Editing an antibody against LptC

The target is LptC, the periplasmic protein of the LPS export ABC transporter, from Microbulbifer sp. GL-2.

Target sequence: MLFYQDDQQKWRTESRQGAAYNRGERIVLSGDVEIDELPSPGGIKLQTPSITILPDKEFAETDRVVTISSGPNQTKGKGMRVYLDKDRVEILSDVKSNYDPD

Starting antibody Fv, numbered sequentially along each chain: VH: EVQLVESGGGLVQPGGSLRLSCVASGLNFSELTMSWVRQAPGKGLEWVSAINNDGGKTYYSDSVKGRFTISRDSSMNTLYLQMDSLRVEDTAVYFCARIIPTISRGIGPRPGYLDYWGQGTLVTVSS VL: QSVVTQPPSVSAAPGQKVTISCSGGSFGSKYSDVSWYQQLPGTAPKLLIYDDNRRPSGIPDRFSGSKSGTSATLDITGLQTGDEADYYCGTFDSSLNAFVFGGGTKLTVL

Structure prediction before any mutation:
């Protein structure tokens, strides 16, 4: 599944299963979910067992465990919000960074 | 339900020390990025300090750097602010707050915004 | 002196719209995000807006935010007397390695 922002940015999703609800207003992806900010490499990469996507809001969230990669950084946590229109990810709890270069 | 409760405020003389505490309930404290924010009487908000979930990254405003130390004790679900060499201008209500970290392309987690706030504890620095 | 600037006060009548501005050089970074906080008299601040224009659950849609260039705005429509409060914008400034609030704006509903 591809998401576009201003015709230049996009996200790609992969999963084992997906279900659409309310005429596609809410999509649940499950089973080895991967979400990639394009272009790769170097974009944000998200991995989680399950995520809910609200396409009309350009928003996704999960309360499950997550692994997030961004450049040289990898973060593991629990709970995540994804703002597809701004290419930004929030981690809600259980944050552990491998490195902070500042 | 999430609650943040500050304590340890009081009256102290200039040059003195004080330690503030913030106890979190309704969350697993070891999973939180936390912050201190202060507000002098009749003044605006001033961000003071932040600490990530495992204590490996700390942030300080220039106004307190070298005098204040943020720390945490996950076994007690408690955030601390050790305030040394206190000055009259440190007089304020001190709030603790949870930070939601954000990640962008090529950038690791950093403080994003403050979504839960405590009610504050008053620190008065006066002779 | 704050690196983030807000007008000290704004006012309007019940039912009207106000716009509170917030400007700062750090807002021009593509990685910056602006949040807004409401502080009712005698209370702790409360998050109103995050990520420039997102509302947390429980915040009515008559509160909205936007950001363009070095400027951000909070719009409040359908003003109510209960909206009288101080409003702060905030952002993490990576050049300072610090979170920064604006000086605050007092809203009076006349």
């Amino acid at each position: 599944m591809l998401f576009y922002q201003d015709d230049q940015q996009k996200w790609r999703t992969e999963s084992r299963q997906g279900a659409a609800y309310n005429r596609g207003e809410r999509i649940v992806l499950s089973g080895d979910v991967e979400i990639d900010e394009l272009p790769s490499p170097g974009g944000i990469k998200l991995q989680t067992p399950s995520i809910t996507i609200l396409p009309d809001k350009e928003f996704a969230e999960t309360d499950r465990v997550v692994t997030i990669s961004s450049g040289p950084n990898q973060t593991k946590g629990k709970g995540m919000r994804v703002y597809l229109d701004k290419d930004r990810v929030e981690i809600l709890s259980d944050v552990k960074s491998n490195y902070d270069p500042d | 339900e999430v609650q943040l409760v500050e304590s340890g405020g009081g009256l102290v003389q200039p040059g003195g020390s004080l330690r503030l505490s913030c106890v979190a309930s309704g969350l697993n404290f070891s999973e939180l990025t936390m912050s201190w924010v202060r507000q002098a009487p009749g003044k605006g908000l001033e961000w003071v300090s932040a600490i990530n979930n495992d204590g490996g990254k700390t942030y300080y405003s220039d106004s307190v750097k070298g005098r204040f130390t943020i720390s945490r004790d996950s076994s007690m679900n408690t955030l601390y602010l050790q305030m040394d060499s206190l000055r009259v201008e440190d007089t304020a209500v001190y709030f603790c707050a949870r930070i939601i970290p954000t990640i962008s392309r090529g950038i690791g987690p950093r403080p994003g915004y403050l979504d839960y706030w405590g009610q504050g504890t008053l620190v008065t620095v006066s002779s | 002196q704050s690196v983030v600037t807000q007008p000290p006060s704004v006012s309007a009548a019940p039912g009207q719209k106000v716009t509170i501005s917030c400007s700062g050089g750090s807002f021009g970074s593509k990685y910056s995000d602006v949040s807004w906080y409401q502080q009712l008299p005698g209370t702790a601040p409360k998050l109103l807006i995050y990520d420039d224009n997102r509302r947390p659950s429980g915040i009515p849609d008559r509160f909205s935010g936007s950001k363009s260039g070095t400027s951000a705005t909070l719009d409040i429509t359908g003003l109510q007397t209960g909206d009288e409060a101080d409003y702060y914008c905030g952002t993490f400034d990576s050049s300072l390695n610090a979170f920064v609030f604006g000086g605050g704006t007092k809203l009076t509903v006349l």

All structures and binding effects described here are computed predictions, not measurements.

1. Q: What does asparagine do in place of heavy-chain Ser104, a CDR-H3 residue whose backbone hydrogen-bonds to target Ser70? A: The modelled interface is about the same, so the starting design remains the parent, the best design so far. Asn104 keeps that bond and adds one to the backbone of target Asp87, but light-chain Ser32 loses its bond to target Arg88. Gain and loss may cancel.

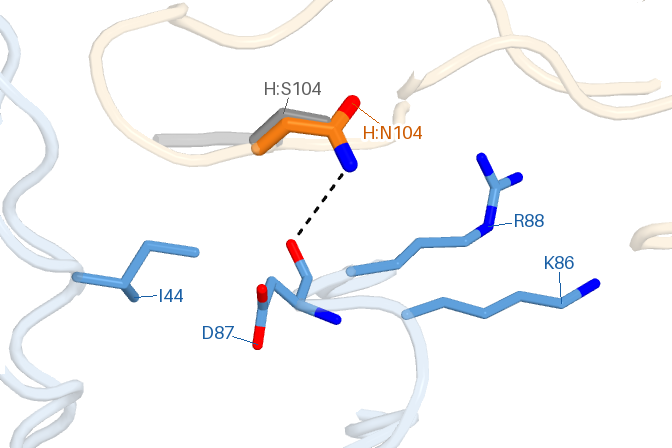
Asparagine (orange) in place of heavy-chain Ser104 (gray), with target Ile44, Lys86, Asp87 and Arg88 (blue). The close-ups each come from a single predicted structure, whose polar contacts are dashed; the text follows the consensus of the predictions, so the two can differ.

2. Q: Heavy-chain Ile103 rests against target Ile68, Thr75 and Ile91 and pairs its backbone with target Val89. What about serine in its place? A: The modelled interface deteriorates sharply. No reliable binding pose emerges, probably because a small polar side chain cannot cover this largely hydrophobic patch of strands.

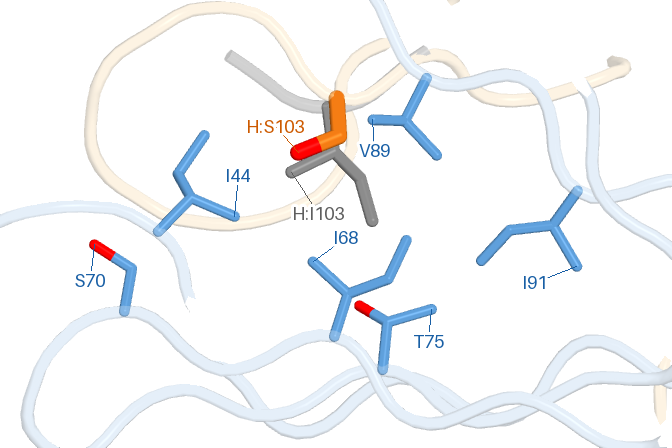
Serine in place of heavy-chain Ile103, with target Ile68, Thr75, Val89 and Ile91.

3. Q: What follows from valine in place of heavy-chain Thr102, which lies against target Arg88? A: The modelled interface improves greatly, and this mutant becomes the parent. Val102 still meets Arg88, while heavy-chain Ser104 and Arg105 gain hydrogen bonds to target Asp87 and some light-chain contacts with target Lys86 and Arg88 disappear. Trading a hydroxyl for a methyl may help this strand-like stretch settle against the target's strand.

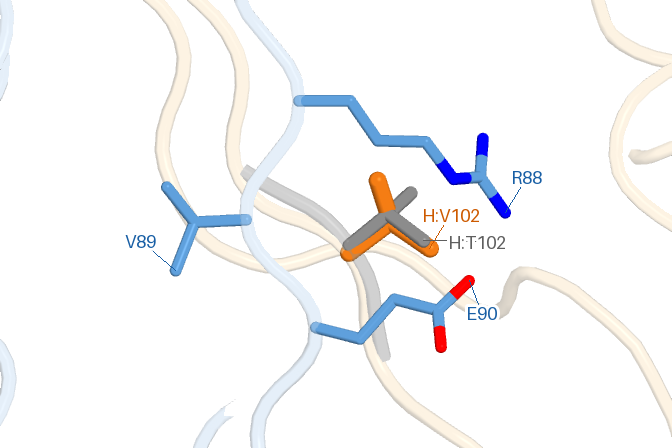
Valine in place of heavy-chain Thr102, with target Arg88, Val89 and Glu90.

4. Q: How does tryptophan fare in place of heavy-chain Leu32, a CDR-H1 residue that just grazes target Leu92? A: The modelled interface deteriorates badly. The antibody cannot be placed with confidence, which suggests the large ring is hard to accommodate.

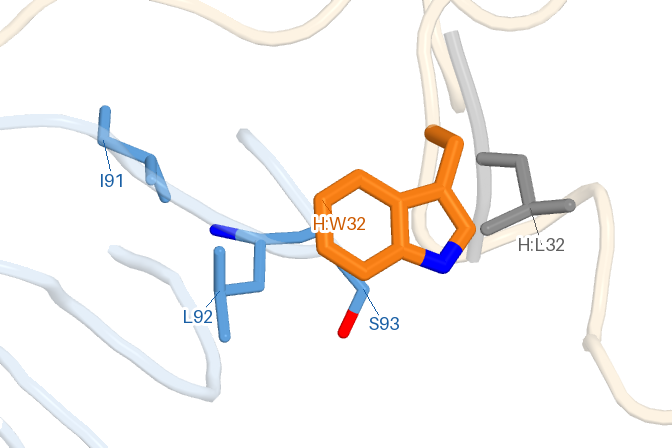
Tryptophan in place of heavy-chain Leu32, overlaid on the parent's pose, with target Ile91, Leu92 and Ser93.

5. Q: What about methionine in place of heavy-chain Lys57, phenylalanine in place of light-chain Tyr31 and lysine in place of light-chain Arg54? Lys57 has no lasting contact, Tyr31 brushes target Asp87, and Arg54 touches target Tyr83 and salt-bridges target Asp85, close to the like charge of target Lys86. A: Together they make the modelled interface deteriorate markedly. Lys54 keeps the packing and salt bridge, while Met57 and Phe31 make no steady contact. The light chain regains contacts with target Lys86 and Arg88, but CDR-H3 lets go of target Asp87. That loss may matter, though no single edit can be blamed.

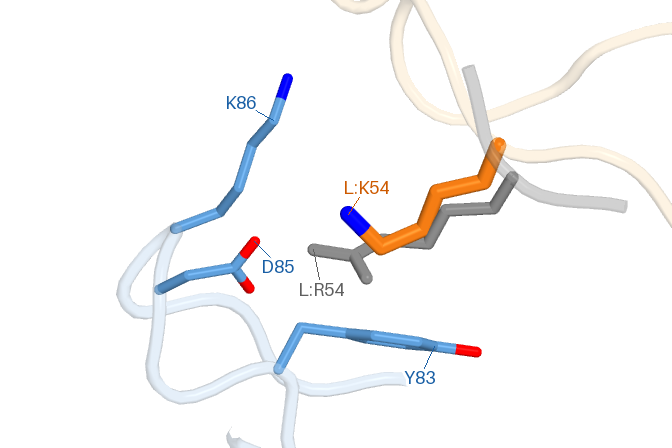
Lysine in place of light-chain Arg54, with target Tyr83, Asp85 and Lys86.

6. Q: And tryptophan alone in place of light-chain Tyr31, at the fringe of target Asp87? A: The modelled interface deteriorates greatly. Trp31 finds no stable contact, and heavy-chain Ser104 and Arg105 again lose Asp87, although light-chain Asp51 regains a bond to target Lys86. Tyrosine may help hold the neighbouring CDR-H3 in position.

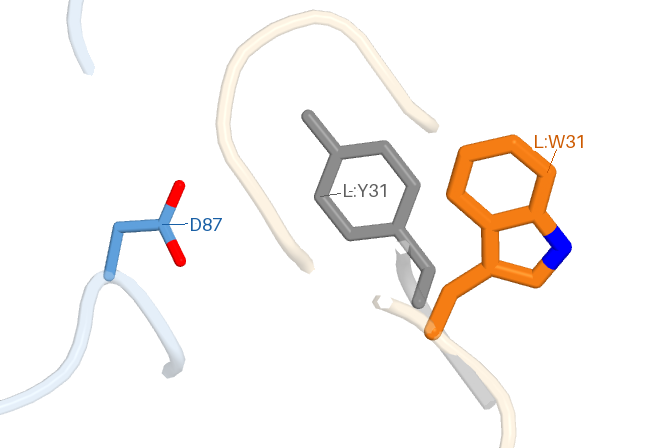
Tryptophan in place of light-chain Tyr31, with target Asp87.

7. Q: Heavy-chain Pro109 only skims target Thr75 and Ser97. What does glutamate do in its place? A: The modelled interface deteriorates severely, leaving no dependable pose. Such light contacts explain little, but proline's rigidity may shape CDR-H3, or a charge may be unwelcome here.

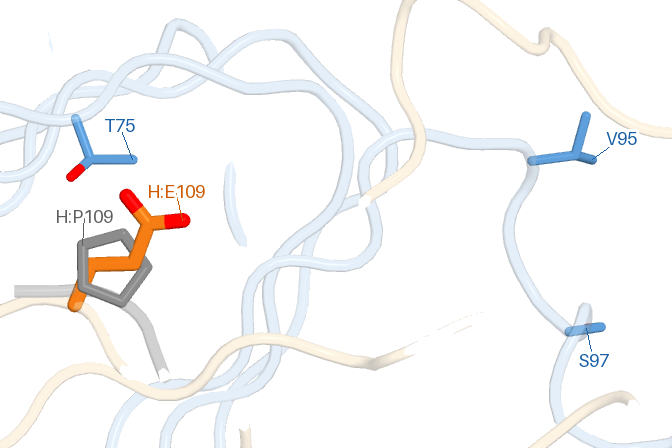
Glutamate in place of heavy-chain Pro109, with target Thr75, Val95 and Ser97.

8. Q: What does asparagine in place of heavy-chain Ser104 do in the current parent, where serine bonds to target Ser70 and Asp87? A: The modelled interface improves, making this mutant the parent. Asn104 keeps both bonds. Heavy-chain Ile100 and Pro101 now nestle against target Leu92 and Ile91 respectively, and light-chain Tyr31 against target Asp87, which heavy-chain Arg105 releases. The same edit is neutral in the starting design, so its benefit appears to depend on heavy-chain Val102.

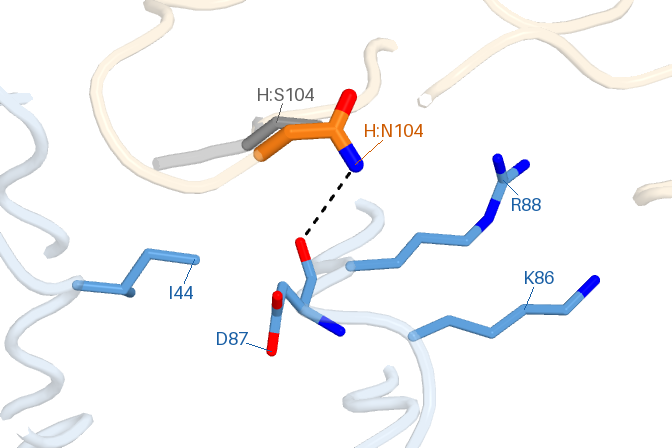
Asparagine in place of heavy-chain Ser104, with target Ile44, Lys86, Asp87 and Arg88.

9. Q: How does this parent respond to tryptophan in place of heavy-chain Leu32, now in faint contact with target Asp94? A: The modelled interface deteriorates steeply. Trp32 presses on target Leu92 and Ser93, but heavy-chain Arg98 and Ile100 lose Leu92, and heavy-chain Pro101 loses its packing with target Ile91. The ring seems to win its contacts by displacing CDR-H3.

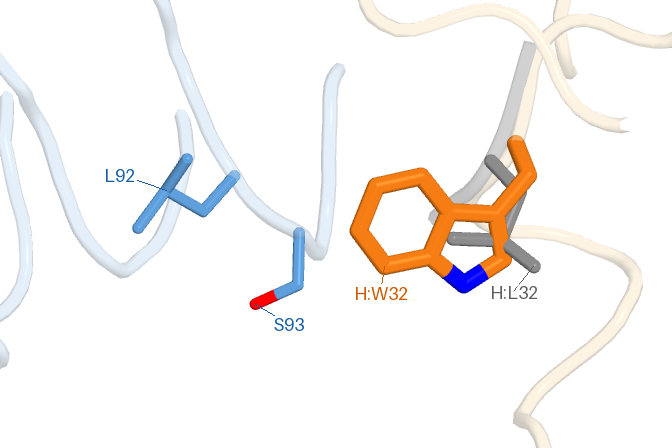
Tryptophan in place of heavy-chain Leu32, with target Leu92 and Ser93.

10. Q: What if the heavy chain takes glycine in place of Asn53, leucine in place of Tyr59 and valine in place of Ile99? Only Asn53, in CDR-H2, has steady contacts, touching target Asp94 and bonding to the backbones of target Asp94 and Val95. A: The modelled interface improves, and all three edits pass into the parent. Gly53 bonds to Asp94 through its backbone, while Leu59 and Val99 stay out of steady contact. Heavy-chain Leu32 gains target Ser93, and heavy-chain Arg98 and Ile100 lose target Leu92. Glycine may allow a closer approach, but its contribution is not isolated.

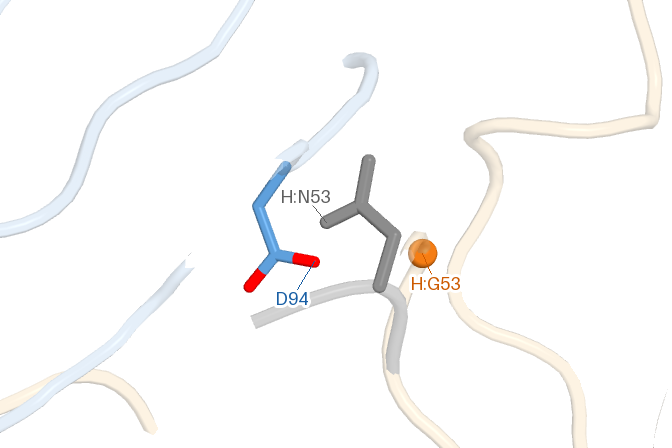
Glycine in place of heavy-chain Asn53, with target Asp94 and the old binder overlaid on the new pose.

11. Q: What about leucine in place of Ile100, threonine in place of Pro101 and isoleucine in place of Asn104, all in the heavy chain? Ile100 touches target Glu90, Pro101 pairs with target Ile91, and Asn104 bonds to target Ser70 and Asp87. A: The modelled interface deteriorates substantially. Leu100 shifts to target Leu92, and Thr101 keeps Ile91 while reaching target Asp94. Ile104 loses both bonds, and heavy-chain Ile107 also releases Ser70. Those lost bonds are a plausible cause, though any of the edits could contribute.

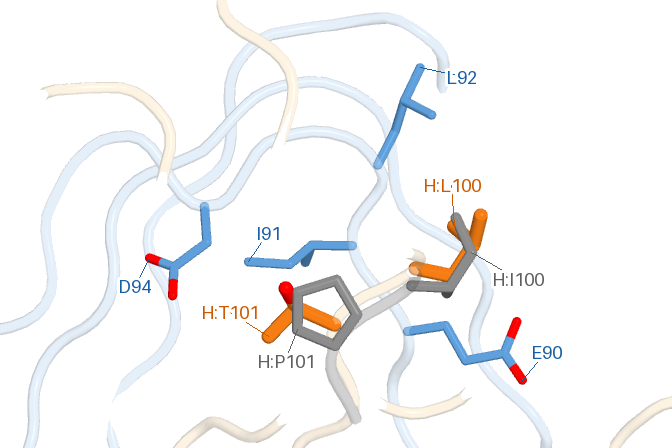
Threonine in place of heavy-chain Pro101 and leucine in place of heavy-chain Ile100, with target Glu90, Ile91, Leu92 and Asp94.

12. Q: Heavy-chain Arg105 salt-bridges target Glu37, lies along target Gly42 and Gly43, and bonds to the backbone of target Pro39. What does tyrosine do in its place? A: The modelled interface deteriorates sharply. Tyr105 preserves the packing and hydrogen bond but cannot form the salt bridge, so the positive charge is probably what counts.

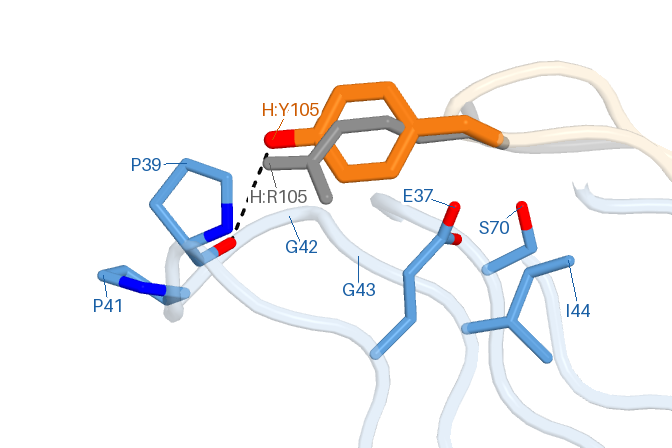
Tyrosine in place of heavy-chain Arg105, with target Glu37, Pro39, Gly42 and Gly43.

13. Q: What comes of tryptophan in place of light-chain Tyr50, a framework residue that bonds to target Tyr83 and leans on target Glu90? A: The modelled interface holds roughly level, and the parent stays. Trp50 exchanges those contacts for a hydrogen bond to Glu90, apparently an even trade.

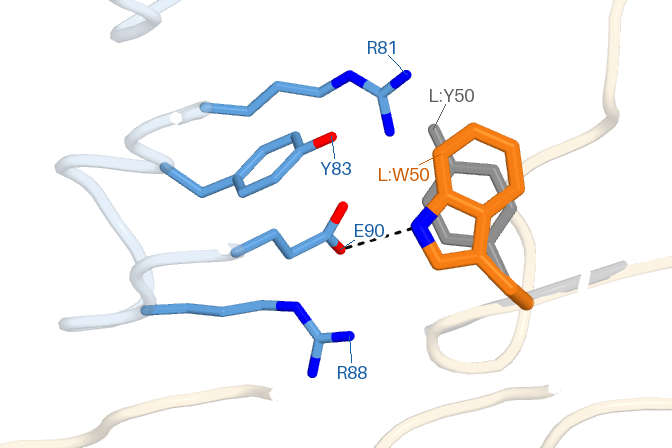
Tryptophan in place of light-chain Tyr50, with target Arg81, Tyr83, Arg88 and Glu90.

14. Q: And serine in place of heavy-chain Leu32, which now sits against target Ser93? A: Little changes in the modelled interface, so the parent is kept. Ser32 only grazes target Leu92, Ser93 and Asp94, while heavy-chain Ile100 recovers Leu92. This position seems to tolerate shrinking much better than added bulk.

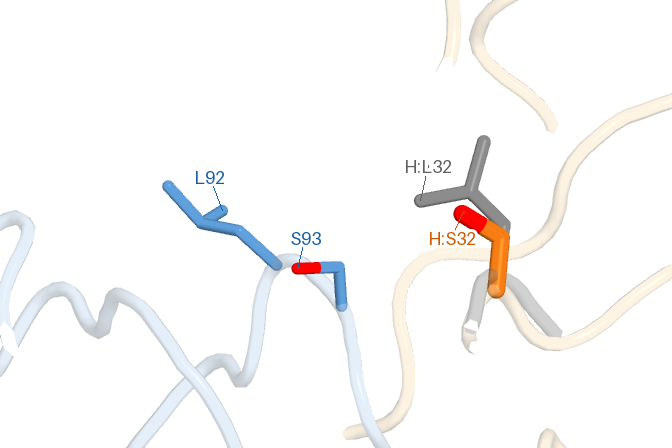
Serine in place of heavy-chain Leu32, with target Leu92 and Ser93.

15. Q: What happens with arginine in place of heavy-chain Gly108, leucine in place of heavy-chain Tyr113 and aspartate in place of light-chain Tyr31? Gly108 brushes target Asn73, Tyr113 bonds to target Arg81 and Glu90, and Tyr31 now bonds to target Asp87. A: The modelled interface deteriorates drastically, with no trustworthy pose. Arginine may strain the loop, leucine lacks the bonding hydroxyl, and aspartate could repel Asp87, but these effects cannot be separated.

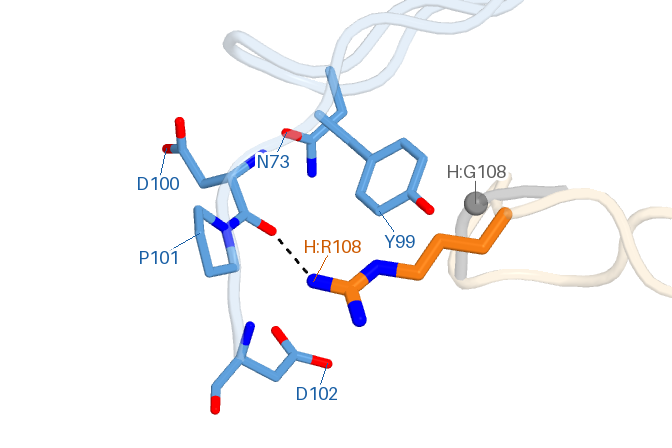
Arginine in place of heavy-chain Gly108, with target Asn73, Tyr99 and Asp100.

The best design is mutant 10, whose modelled interface is confidently predicted and greatly improved over the start. Its heavy chain carries glycine in place of Asn53, leucine in place of Tyr59, valine in place of both Ile99 and Thr102, and asparagine in place of Ser104.

Final sequence: VH: EVQLVESGGGLVQPGGSLRLSCVASGLNFSELTMSWVRQAPGKGLEWVSAINGDGGKTLYSDSVKGRFTISRDSSMNTLYLQMDSLRVEDTAVYFCARVIPVINRGIGPRPGYLDYWGQGTLVTVSS VL: QSVVTQPPSVSAAPGQKVTISCSGGSFGSKYSDVSWYQQLPGTAPKLLIYDDNRRPSGIPDRFSGSKSGTSATLDITGLQTGDEADYYCGTFDSSLNAFVFGGGTKLTVL

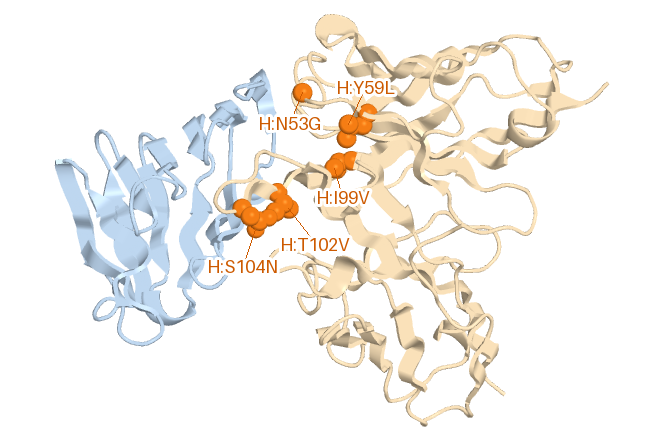
The final complex, with the target pale blue, the binder pale orange and side chains that differ from the start as orange spheres.

The predictions favor a CDR-H3 that pairs its backbone with the target strand at Val89 and Ile91. On the heavy chain, they prefer valine at 102 against target Arg88, hydrophobic isoleucine at 103 against target Ile68, asparagine at 104 (given Val102) bonding to target Asp87, and positively charged arginine at 105 for target Glu37. Heavy-chain Gly53 beside target Asp94 is favored as part of its trio of edits.

Around this core, the predictions favor keeping heavy-chain Pro109 and light-chain Tyr31. Heavy-chain Tyr113 bonding to target Arg81 and Glu90, and light-chain Asp33 and Asp51 facing the target's basic Lys86 and Arg88 patch, also look useful, though none is tested alone. The main things to avoid are tryptophan at heavy-chain 32 or light-chain 31 and, in CDR-H3, a small polar residue at 103, loss of the charge at 105, or glutamate at 109.